# Shaping an antibody against a PepSY domain

The target was a PepSY domain-containing protein from Paenibacillus. Its site, rich in lysines, combined the end of a helix with neighboring strands and loops. Every structure and binding outcome here came from computation rather than measurement.

Target sequence: MEKQAKISKEKSNALALEQVKGTVNQTELEDENGAIVYSVEITNNKKEVTEVKVDAVTGKIVKVEKADASDSDSNQAEDTETADE

Starting antibody Fv: VH: EVQLQESGPGLVKPSETLSLTCTVSGFTLSKYSVSWVRQPPGKGLEWLGVMYPDGDTDYNSVFKSRLTISKDNSKNQVSLKLSSVTAADTAVYYCARTFDGYGVLEYWGQGTLVTVSS VL: DIVLTQSPDSLAVSLGERATINCRASESLYDGLFDDLHWFQQKPGQPPKLLIYRASTRASGIPDRFSGSGSRTDFTLTISSLQAEDVAVYYCHQDLEYSDTFGGGTKVEIK

Predicted structure:
Amino acid sequence: MEKQAKISKEKSNALALEQVKGTVNQTELEDENGAIVYSVEITNNKKEVTEVKVDAVTGKIVKVEKADASDSDSNQAEDTETADE
Amino acid sequence: EVQLQESGPGLVKPSETLSLTCTVSGFTLSKYSVSWVRQPPGKGLEWLGVMYPDGDTDYNSVFKSRLTISKDNSKNQVSLKLSSVTAADTAVYYCARTFDGYGVLEYWGQGTLVTVSS
Amino acid sequence: DIVLTQSPDSLAVSLGERATINCRASESLYDGLFDDLHWFQQKPGQPPKLLIYRASTRASGIPDRFSGSGSRTDFTLTISSLQAEDVAVYYCHQDLEYSDTFGGGTKVEIK
């Protein structure tokens, strides 16, 4: 996957931050239905987590979505369990 | 469809605790923050505080000593308690949710009037 | 806390004329990419409605006659041709960091 990417992880983070206010938590290179994308996870000033998928070849924003259980079951489960504190 | 609805008693006696509930639908409280904002009759908007997805809170410093915001993710409810109320706490109380990807308050409830009177 | 000062407190404008509302922040609202200053419209008996976010971007469904400008500490909301339905109170709002604040509001009326 890294051999096919045309833009850097750092460039993809910058492009994602133009769409979503916050701090980048992590960035992973993924295969999204045959397209190579960077998945950029950003936490905003309201502690909301958004995933921005950036085409690793063109730099276009492919998808923007709030993090949910389908993206990370541990995050959803941990949040639910800690609500019982 | 994103919806927020405030509920609670319309009348509260001085020195008592004002208690309100924001019931949400169309989103989950584990993903979105919810803010409380109030408006005294004929006056401007006052931001009260925020409930974060992780259960943490931040409060307007003016109200911090009297204000508690809590939530129940499974019931889709965010609660507001304001202790030791006076007539100055008479206001319309709103809950509001952020816009996707931004911190700005796009979705608002209709508001509920709380009158503090003996 | 960041203080937002709106001017004027009230404004009377003839139909079809330009209305201009100013908001000054006690410190810069720039977050490194955008200015975190937003504009709301509130009509009597209604909740606030988002008009402009990030200083200059119109929210969905907002007519072109509403525009926002400015940066850092000085911001302007302009209604290029006032309509009857634009009679409302307008608020600026900032969410740069931990604690949000609102401006004091500007009441817009028909002259």
């Amino acid at each position: 996957m890294e051999k096919q990417a045309k833009i850097s992880k750092e460039k993809s983070n910058a492009l994602a931050l133009e769409q979503v206010k916050g701090t980048v938590n992590q960035t992973e290179l993924e295969d999204e239905n045959g397209a190579i994308v960077y998945s950029v996870e950003i936490t905003n000033n309201k502690k909301e987590v958004t995933e921005v998928k950036v085409d690793a070849v063109t730099g276009k924003i492919v998808k923007v979505e709030k993090a949910d259980a389908s993206d990370s079951d541990s995050n959803q489960a941990e949040d639910t369990e800690t609500a019982d504190e | 469809e994103v919806q927020l609805q405030e509920s609670g008693p319309g009348l509260v006696k001085p020195s008592e605790t004002l208690s309100l509930t924001c019931t949400v639908s169309g989103f989950t409280l584990s993903k979105y923050s919810v803010s409380w904002v109030r408006q005294p009759p004929g006056k401007g908007l006052e931001w009260l505080g925020v409930m974060y997805p992780d259960g943490d809170t931040d409060y307007n410093s003016v109200f911090k000593s009297r204000l508690t915001i809590s939530k129940d993710n499974s019931k889709n409810q965010v609660s507001l308690k304001l202790s030791s109320v006076t007539a100055a706490d008479t206001a319309v109380y709103y809950c509001a949710r952020t816009f996707d990807g931004y911190g700005v308050l796009e979705y608002w409830g209709q508001g509920t009037l709380v009158t503090v009177s003996s | 806390d960041i203080v937002l000062t709106q001017s004027p407190d009230s404004l009377a404008v003839s139909l079809g004329e330009r209305a201009t509302i100013n908001c000054r922040a006690s410190e810069s609202l720039y977050d490194g990419l955008f200015d975190d200053l937003h504009w709301f419209q509130q009509k009597p008996g209604q909740p606030p409605k988002l008009l402009i976010y990030r200083a200059s971007t119109r929210a969905s469904g907002i007519p072109d006659r509403f525009s926002g400008s400015g940066s850092r500490t000085d911001f302007t909301l302009t209604i290029s041709s006032l309509q009857a339905e634009d009679v409302a109170v307008y608020y600026c709002h900032q969410d740069l960091e931990y604690s949000d604040t609102f401006g004091g509001g500007t009441k817009v009326e028909i002259k």

Numbering runs sequentially along each chain. Initially, heavy Asp54 and Asp56 formed salt bridges with target Lys47, light Asp100 with target Lys46, and light Asp36 and Asp95 with target Lys21.

## Around target Lys21 and Glu48

Round 1 combined heavy Y32F and G103R with light D36T, and the predicted effect was strongly negative. Heavy Tyr32 had rested against target Lys66, and heavy Gly103 lay near target Lys46. Removing the light Asp36 salt bridge while adding arginine among lysines may have hurt, but no reliable complex emerged to show it.

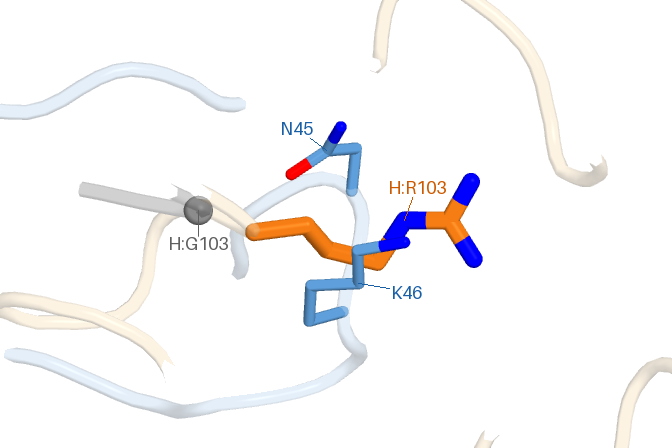
Heavy G103R overlaid on the earlier pose near target Asn45 and Lys46, with the old residue gray, the new orange and the target blue. Each close-up shows one of several predicted models, with close polar atoms joined by dashes; the text goes by what most predictions agree on, which may be fewer bonds.

In round 2, heavy P53Y with light L96D was computed to be highly unfavorable. Heavy Pro53 had nestled against target Lys47 and Glu48, whereas light Leu96 only grazed target Asn45. Tyrosine may have been too bulky, although the variant's placement was uncertain.

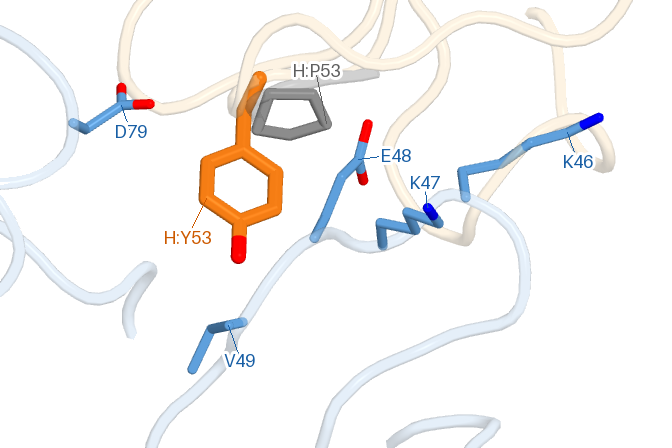
Heavy P53Y overlaid on the earlier pose near target Lys47 and Glu48.

Round 3 tried heavy K31R, P53Y and T98N, and the modelled interface deteriorated sharply. Heavy Lys31 had touched target Lys66 and Asp68, and heavy Thr98 had hydrogen-bonded to target Glu48. Without a dependable structure, the recurring tyrosine was only a suspect. The starting design remained the current lead.

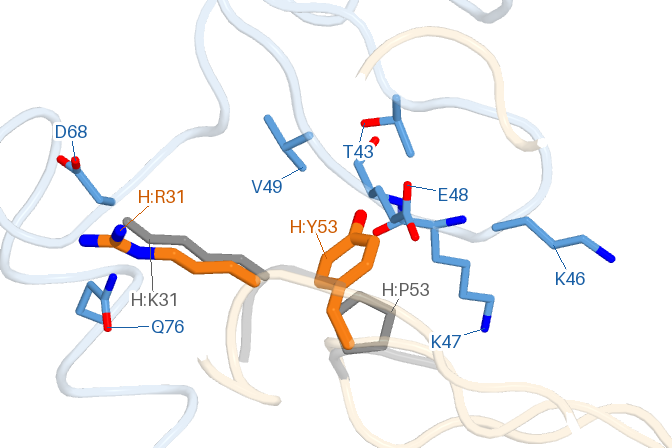
Heavy K31R and P53Y overlaid on the earlier pose near target Lys47, Glu48 and Asp68.

## The heavy loops and the target's valines

Heavy G101F and light R54E, in round 4, were expected to enhance affinity. Both original residues had hardly reached the target. In a shifted pose, the phenylalanine covered target Val20, Thr50 and Val64, and its backbone hydrogen-bonded to that of target Lys21. Light Glu54 and Asp31 formed salt bridges with that lysine as light Asp95 lost its own. Nonpolar burial and better charge matching probably both contributed, and this became the current lead.

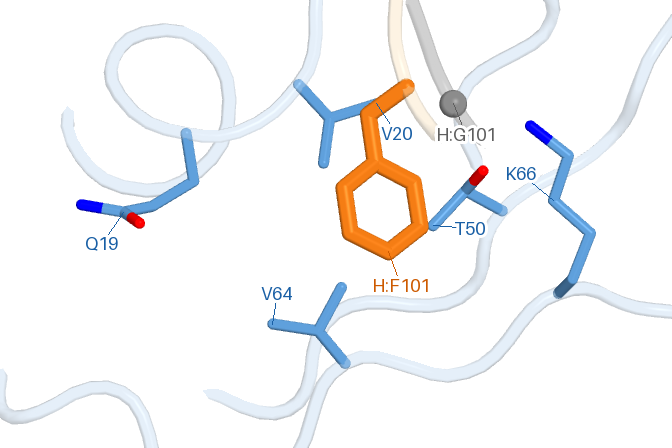
Heavy G101F beside target Val20, Thr50 and Val64.

Round 5 paired heavy K31S with the reversion F101G, and was expected to reduce affinity. Serine gained hydrogen bonds to target Ala67 and Asp68. Glycine kept the backbone bond to target Lys21 but surrendered the ring's contacts, and heavy Asp100 lost its bond to target Lys66. Those losses apparently outweighed the gains.

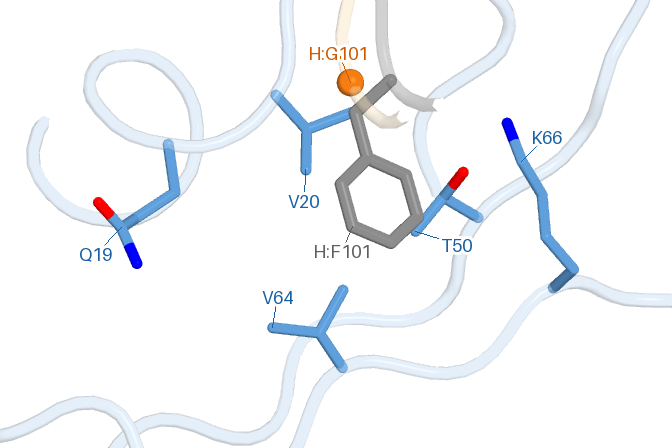
Heavy F101G beside target Val20, Thr50 and Val64.

Heavy K31R and F101W with light E54K left predicted affinity about level in round 6, and were not kept. Arginine paired with target Asp68, and tryptophan still covered the valines. As the pose shifted, target Lys21 lost its bridges to light positions 54 and 31 but regained light Asp95, so the changes may have cancelled.

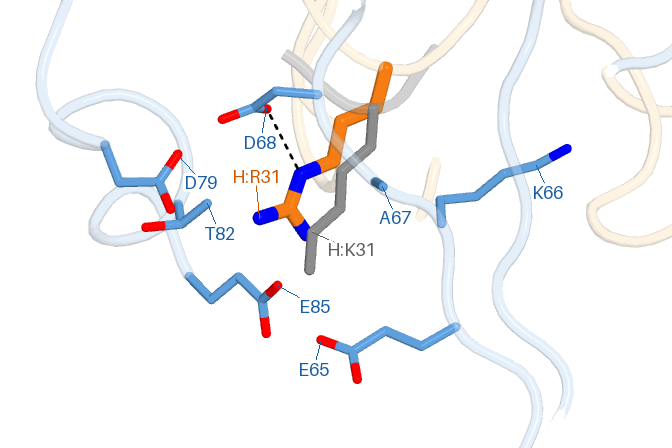
Heavy K31R near target Lys66, Ala67 and Asp68.

For round 7, heavy P53F and T98N with light D100Q, the predicted effect was severely negative. No trustworthy pose was found. A ring crowding target Lys47 and Glu48 was a plausible cause, as was removing the acid paired with target Lys46.

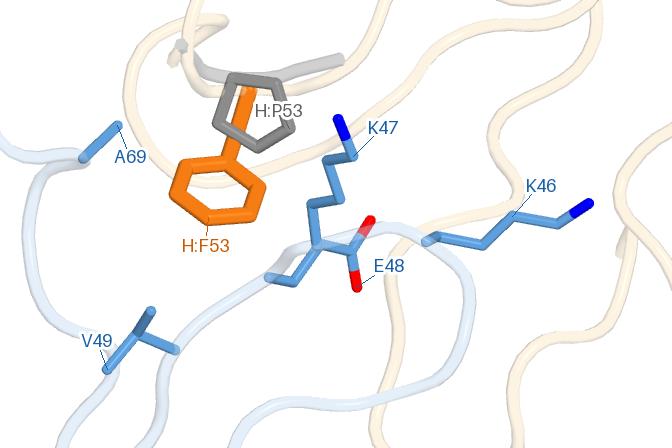
Heavy P53F overlaid on the earlier pose near target Lys47 and Glu48.

## The helix end and the nearby lysines

With light L33R and F34Y in round 8, the modelled interface improved. Leucine had lacked a steady contact in the current lead, whereas arginine lay against target Leu17 and hydrogen-bonded to its backbone. Exposed carbonyls at a helix end often suit such a donor. Tyrosine preserved the ring contact with target Lys21. Both substitutions were carried forward, their contributions unseparated.

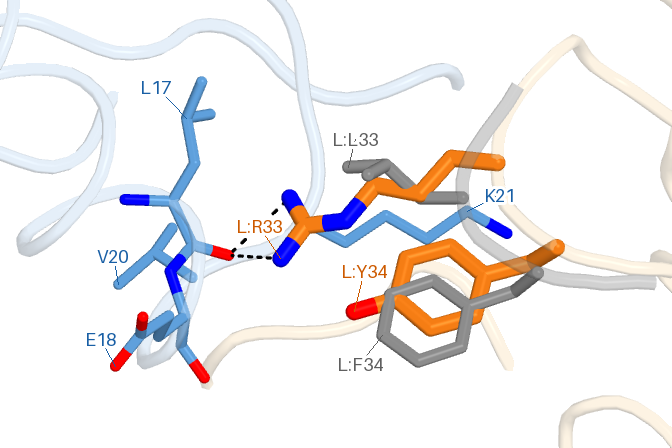
Light L33R and F34Y beside target Leu17 and Lys21.

Round 9, heavy F101P and G103K, was computed to be unfavorable. Proline, which has no amide hydrogen, lost the backbone bond to target Lys21 and most of the valine contact. The pose shifted, and the new lysine sat close to target Lys21, probably repelling it.

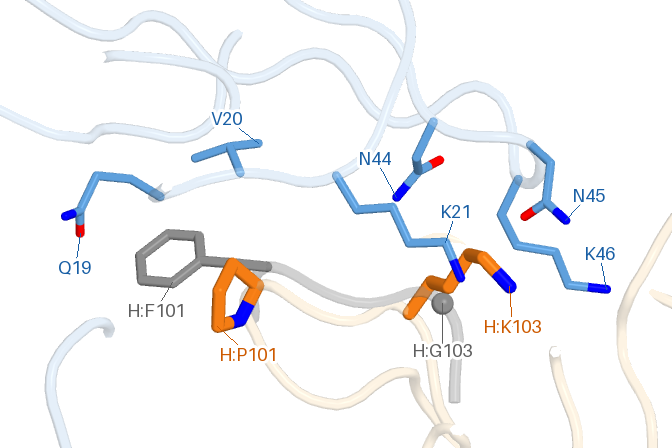
Heavy F101P and G103K near target Val20, Lys21 and Asn45, with the old binder overlaid on the new pose.

Heavy P53L and light D36W followed in round 10 and were expected to reduce affinity greatly. Leucine retained proline's contacts and added target Ala69. Tryptophan leaned on target Asn45, but target Lys21 lost its bridges to light positions 36 and 31, and light Arg33 lost its hydrogen bond. The visible damage thus lay mainly on the light side.

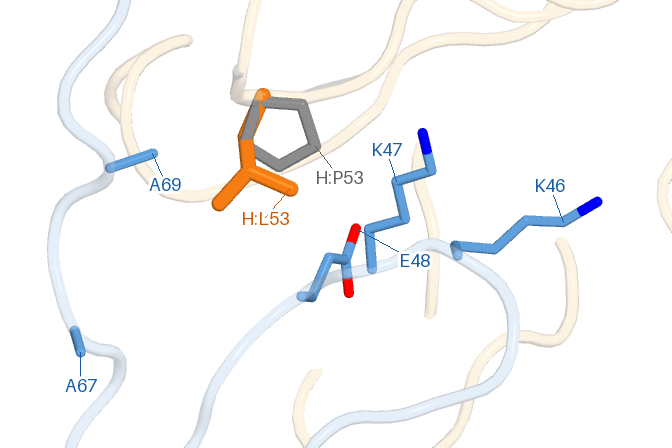
Heavy P53L near target Lys47, Glu48 and Ala69, with the old binder overlaid on the new pose.

Round 11 introduced heavy D100S with light D36L and D100A, and the modelled interface deteriorated markedly. Serine preserved the backbone bond to target Lys66. The light substitutions removed salt bridges to target Lys21 and Lys46, the likelier cause, and heavy Phe101 also lost its backbone bond.

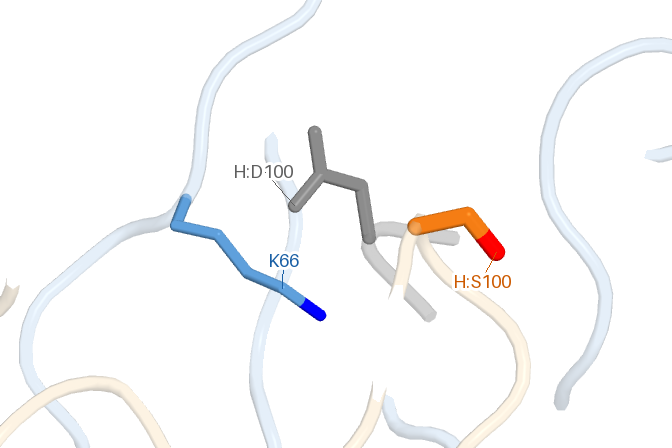
Heavy D100S beside target Lys66.

## From target Val64 to Ser72

In round 12, heavy S30Y and D54E were computed to be roughly neutral. Tyrosine kept the backbone bond to target Ala69 and traded a hydrogen bond to target Asp68 for contact with target Asp71. Glutamate lost the bridge to target Lys47, a cost either small or offset elsewhere. Neither was retained.

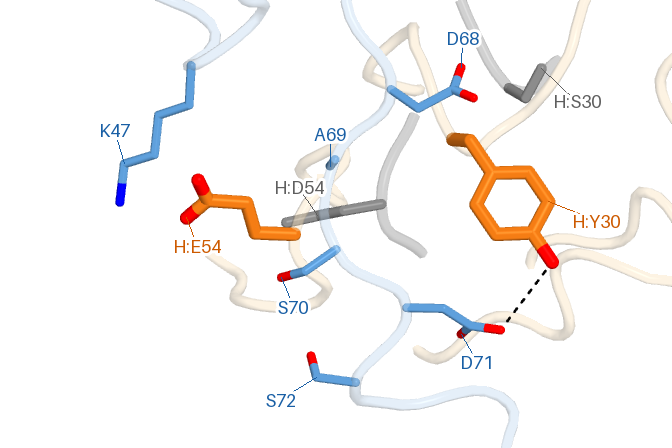
Heavy S30Y and D54E near target Lys47, Asp68 and Asp71.

Heavy K31V, D54W and F99H made little predicted difference in round 13, leaving the current lead in place. Valine still touched target Lys66 and Asp68, and position 99 remained peripheral. Tryptophan exchanged the target Lys47 bridge for contact with target Ala69 and Ser72, again suggesting that this bridge was replaceable.

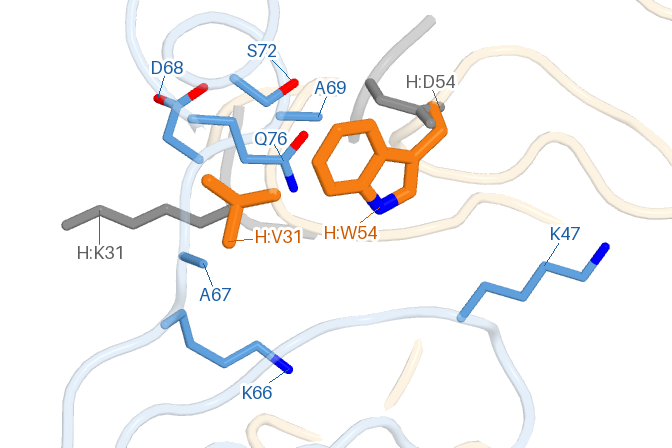
Heavy K31V and D54W near target Lys66, Asp68, Ala69 and Ser72.

Round 14 brought heavy T98N and D100F with light S99G, and the predicted effect was positive. Phenylalanine kept the backbone bond to target Lys66 while spreading across target Val64, Glu65 and Lys66. Asparagine maintained the hydrogen bond to target Glu48 but let go of target Lys46, and light position 99 stayed out of contact. The ring's added burial seemed the likeliest explanation, though it was not tested alone. All three entered the current lead.

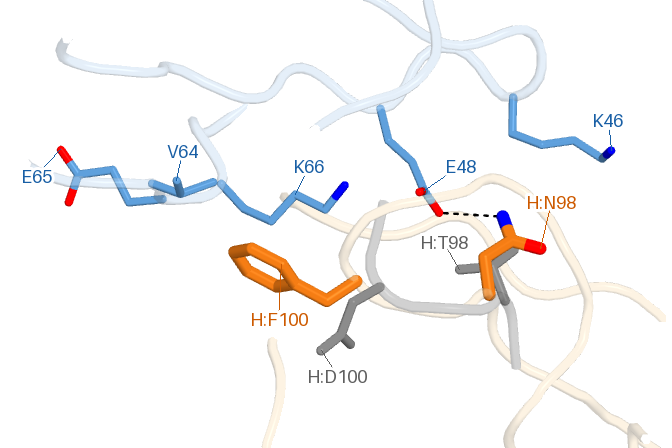
Heavy D100F and T98N beside target Glu48, Val64, Glu65 and Lys66.

## The loop at target Asn45 and its surroundings

Round 15's heavy Y52E and F101E with light D95H were computed to be very unfavorable. They removed a ring lying against target Lys46 and Lys47, another by then against target Gln19, and an acid paired with target Lys46. The complex could not be placed reliably, so the cause stayed unresolved.

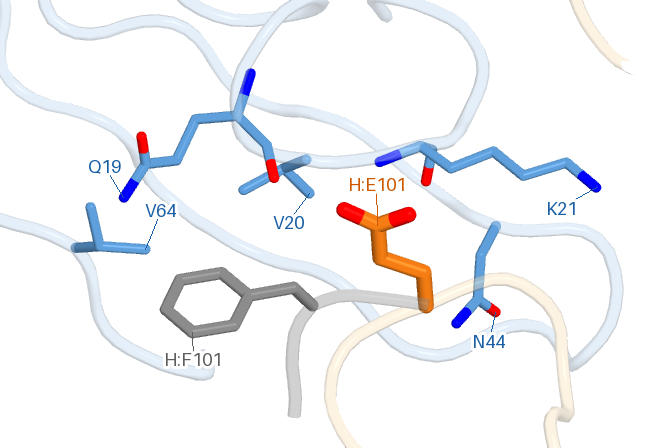
Heavy F101E overlaid on the earlier pose near target Gln19, Val20 and Val64.

Heavy S30D and P53G with light L96H, in round 16, were expected to reduce affinity substantially. No convincing pose resulted. Aspartate may have repelled target Asp68, serine's former hydrogen-bond partner, while glycine would sacrifice proline's rigidity and contact surface. Light Leu96 had made no lasting contact.

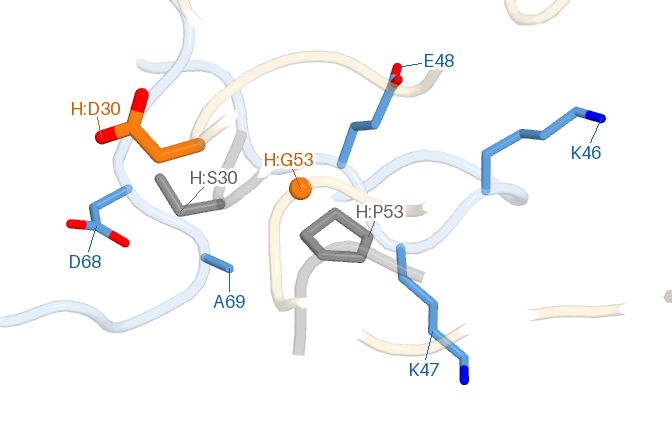
Heavy S30D and P53G near target Lys47, Glu48 and Asp68.

After heavy Y32F with light L96T and E97I in round 17, the modelled interface was about as good as before, and none was adopted. Phenylalanine met target Lys66 as tyrosine had, suggesting the hydroxyl was dispensable. The new light residues merely brushed target Asn45.

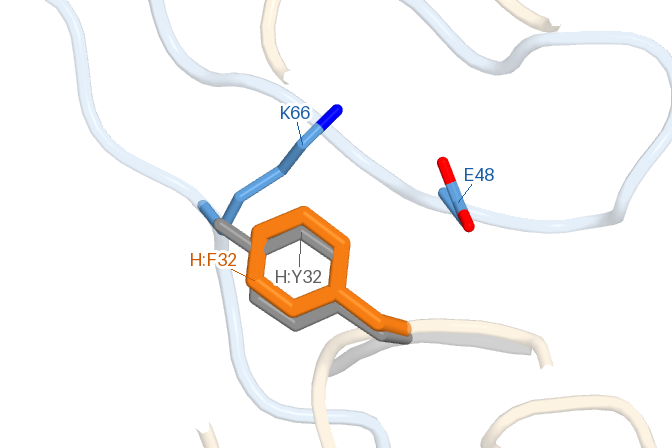
Heavy Y32F near target Glu48 and Lys66.

## The whole interface

The best design came from round 14, with a confidently modelled interface predicted to be far better than the starting one. It carried heavy T98N, D100F and G101F, and light L33R, F34Y, R54E and S99G.

Final sequence: VH: EVQLQESGPGLVKPSETLSLTCTVSGFTLSKYSVSWVRQPPGKGLEWLGVMYPDGDTDYNSVFKSRLTISKDNSKNQVSLKLSSVTAADTAVYYCARNFFFYGVLEYWGQGTLVTVSS VL: DIVLTQSPDSLAVSLGERATINCRASESLYDGRYDDLHWFQQKPGQPPKLLIYEASTRASGIPDRFSGSGSRTDFTLTISSLQAEDVAVYYCHQDLEYGDTFGGGTKVEIK

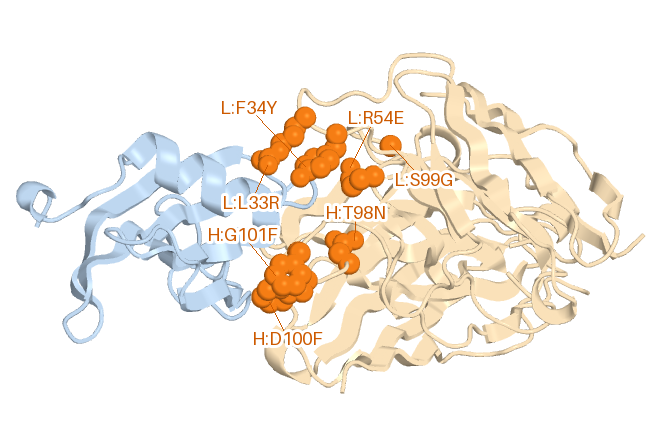
The final complex, with the target pale blue, the binder pale orange and side chains changed from the start as orange spheres.

The predictions favored acids at light 31, 36 and 54 around target Lys21, and at light 95 and 100 facing target Lys46. They also favored aromatics at heavy 100 and 101, with backbone bonds to target Lys66 and Lys21, a hydrogen-bond donor at heavy 98 for target Glu48, and light Arg33 with Tyr34 at the helix end. Heavy 31 and 54 appeared more tolerant.

Every variant that replaced heavy Pro53, removed light Asp36 or Asp100, or put a positive charge at heavy 103 was computed to be unfavorable. Those substitutions always came with others, but the predictions favored avoiding them.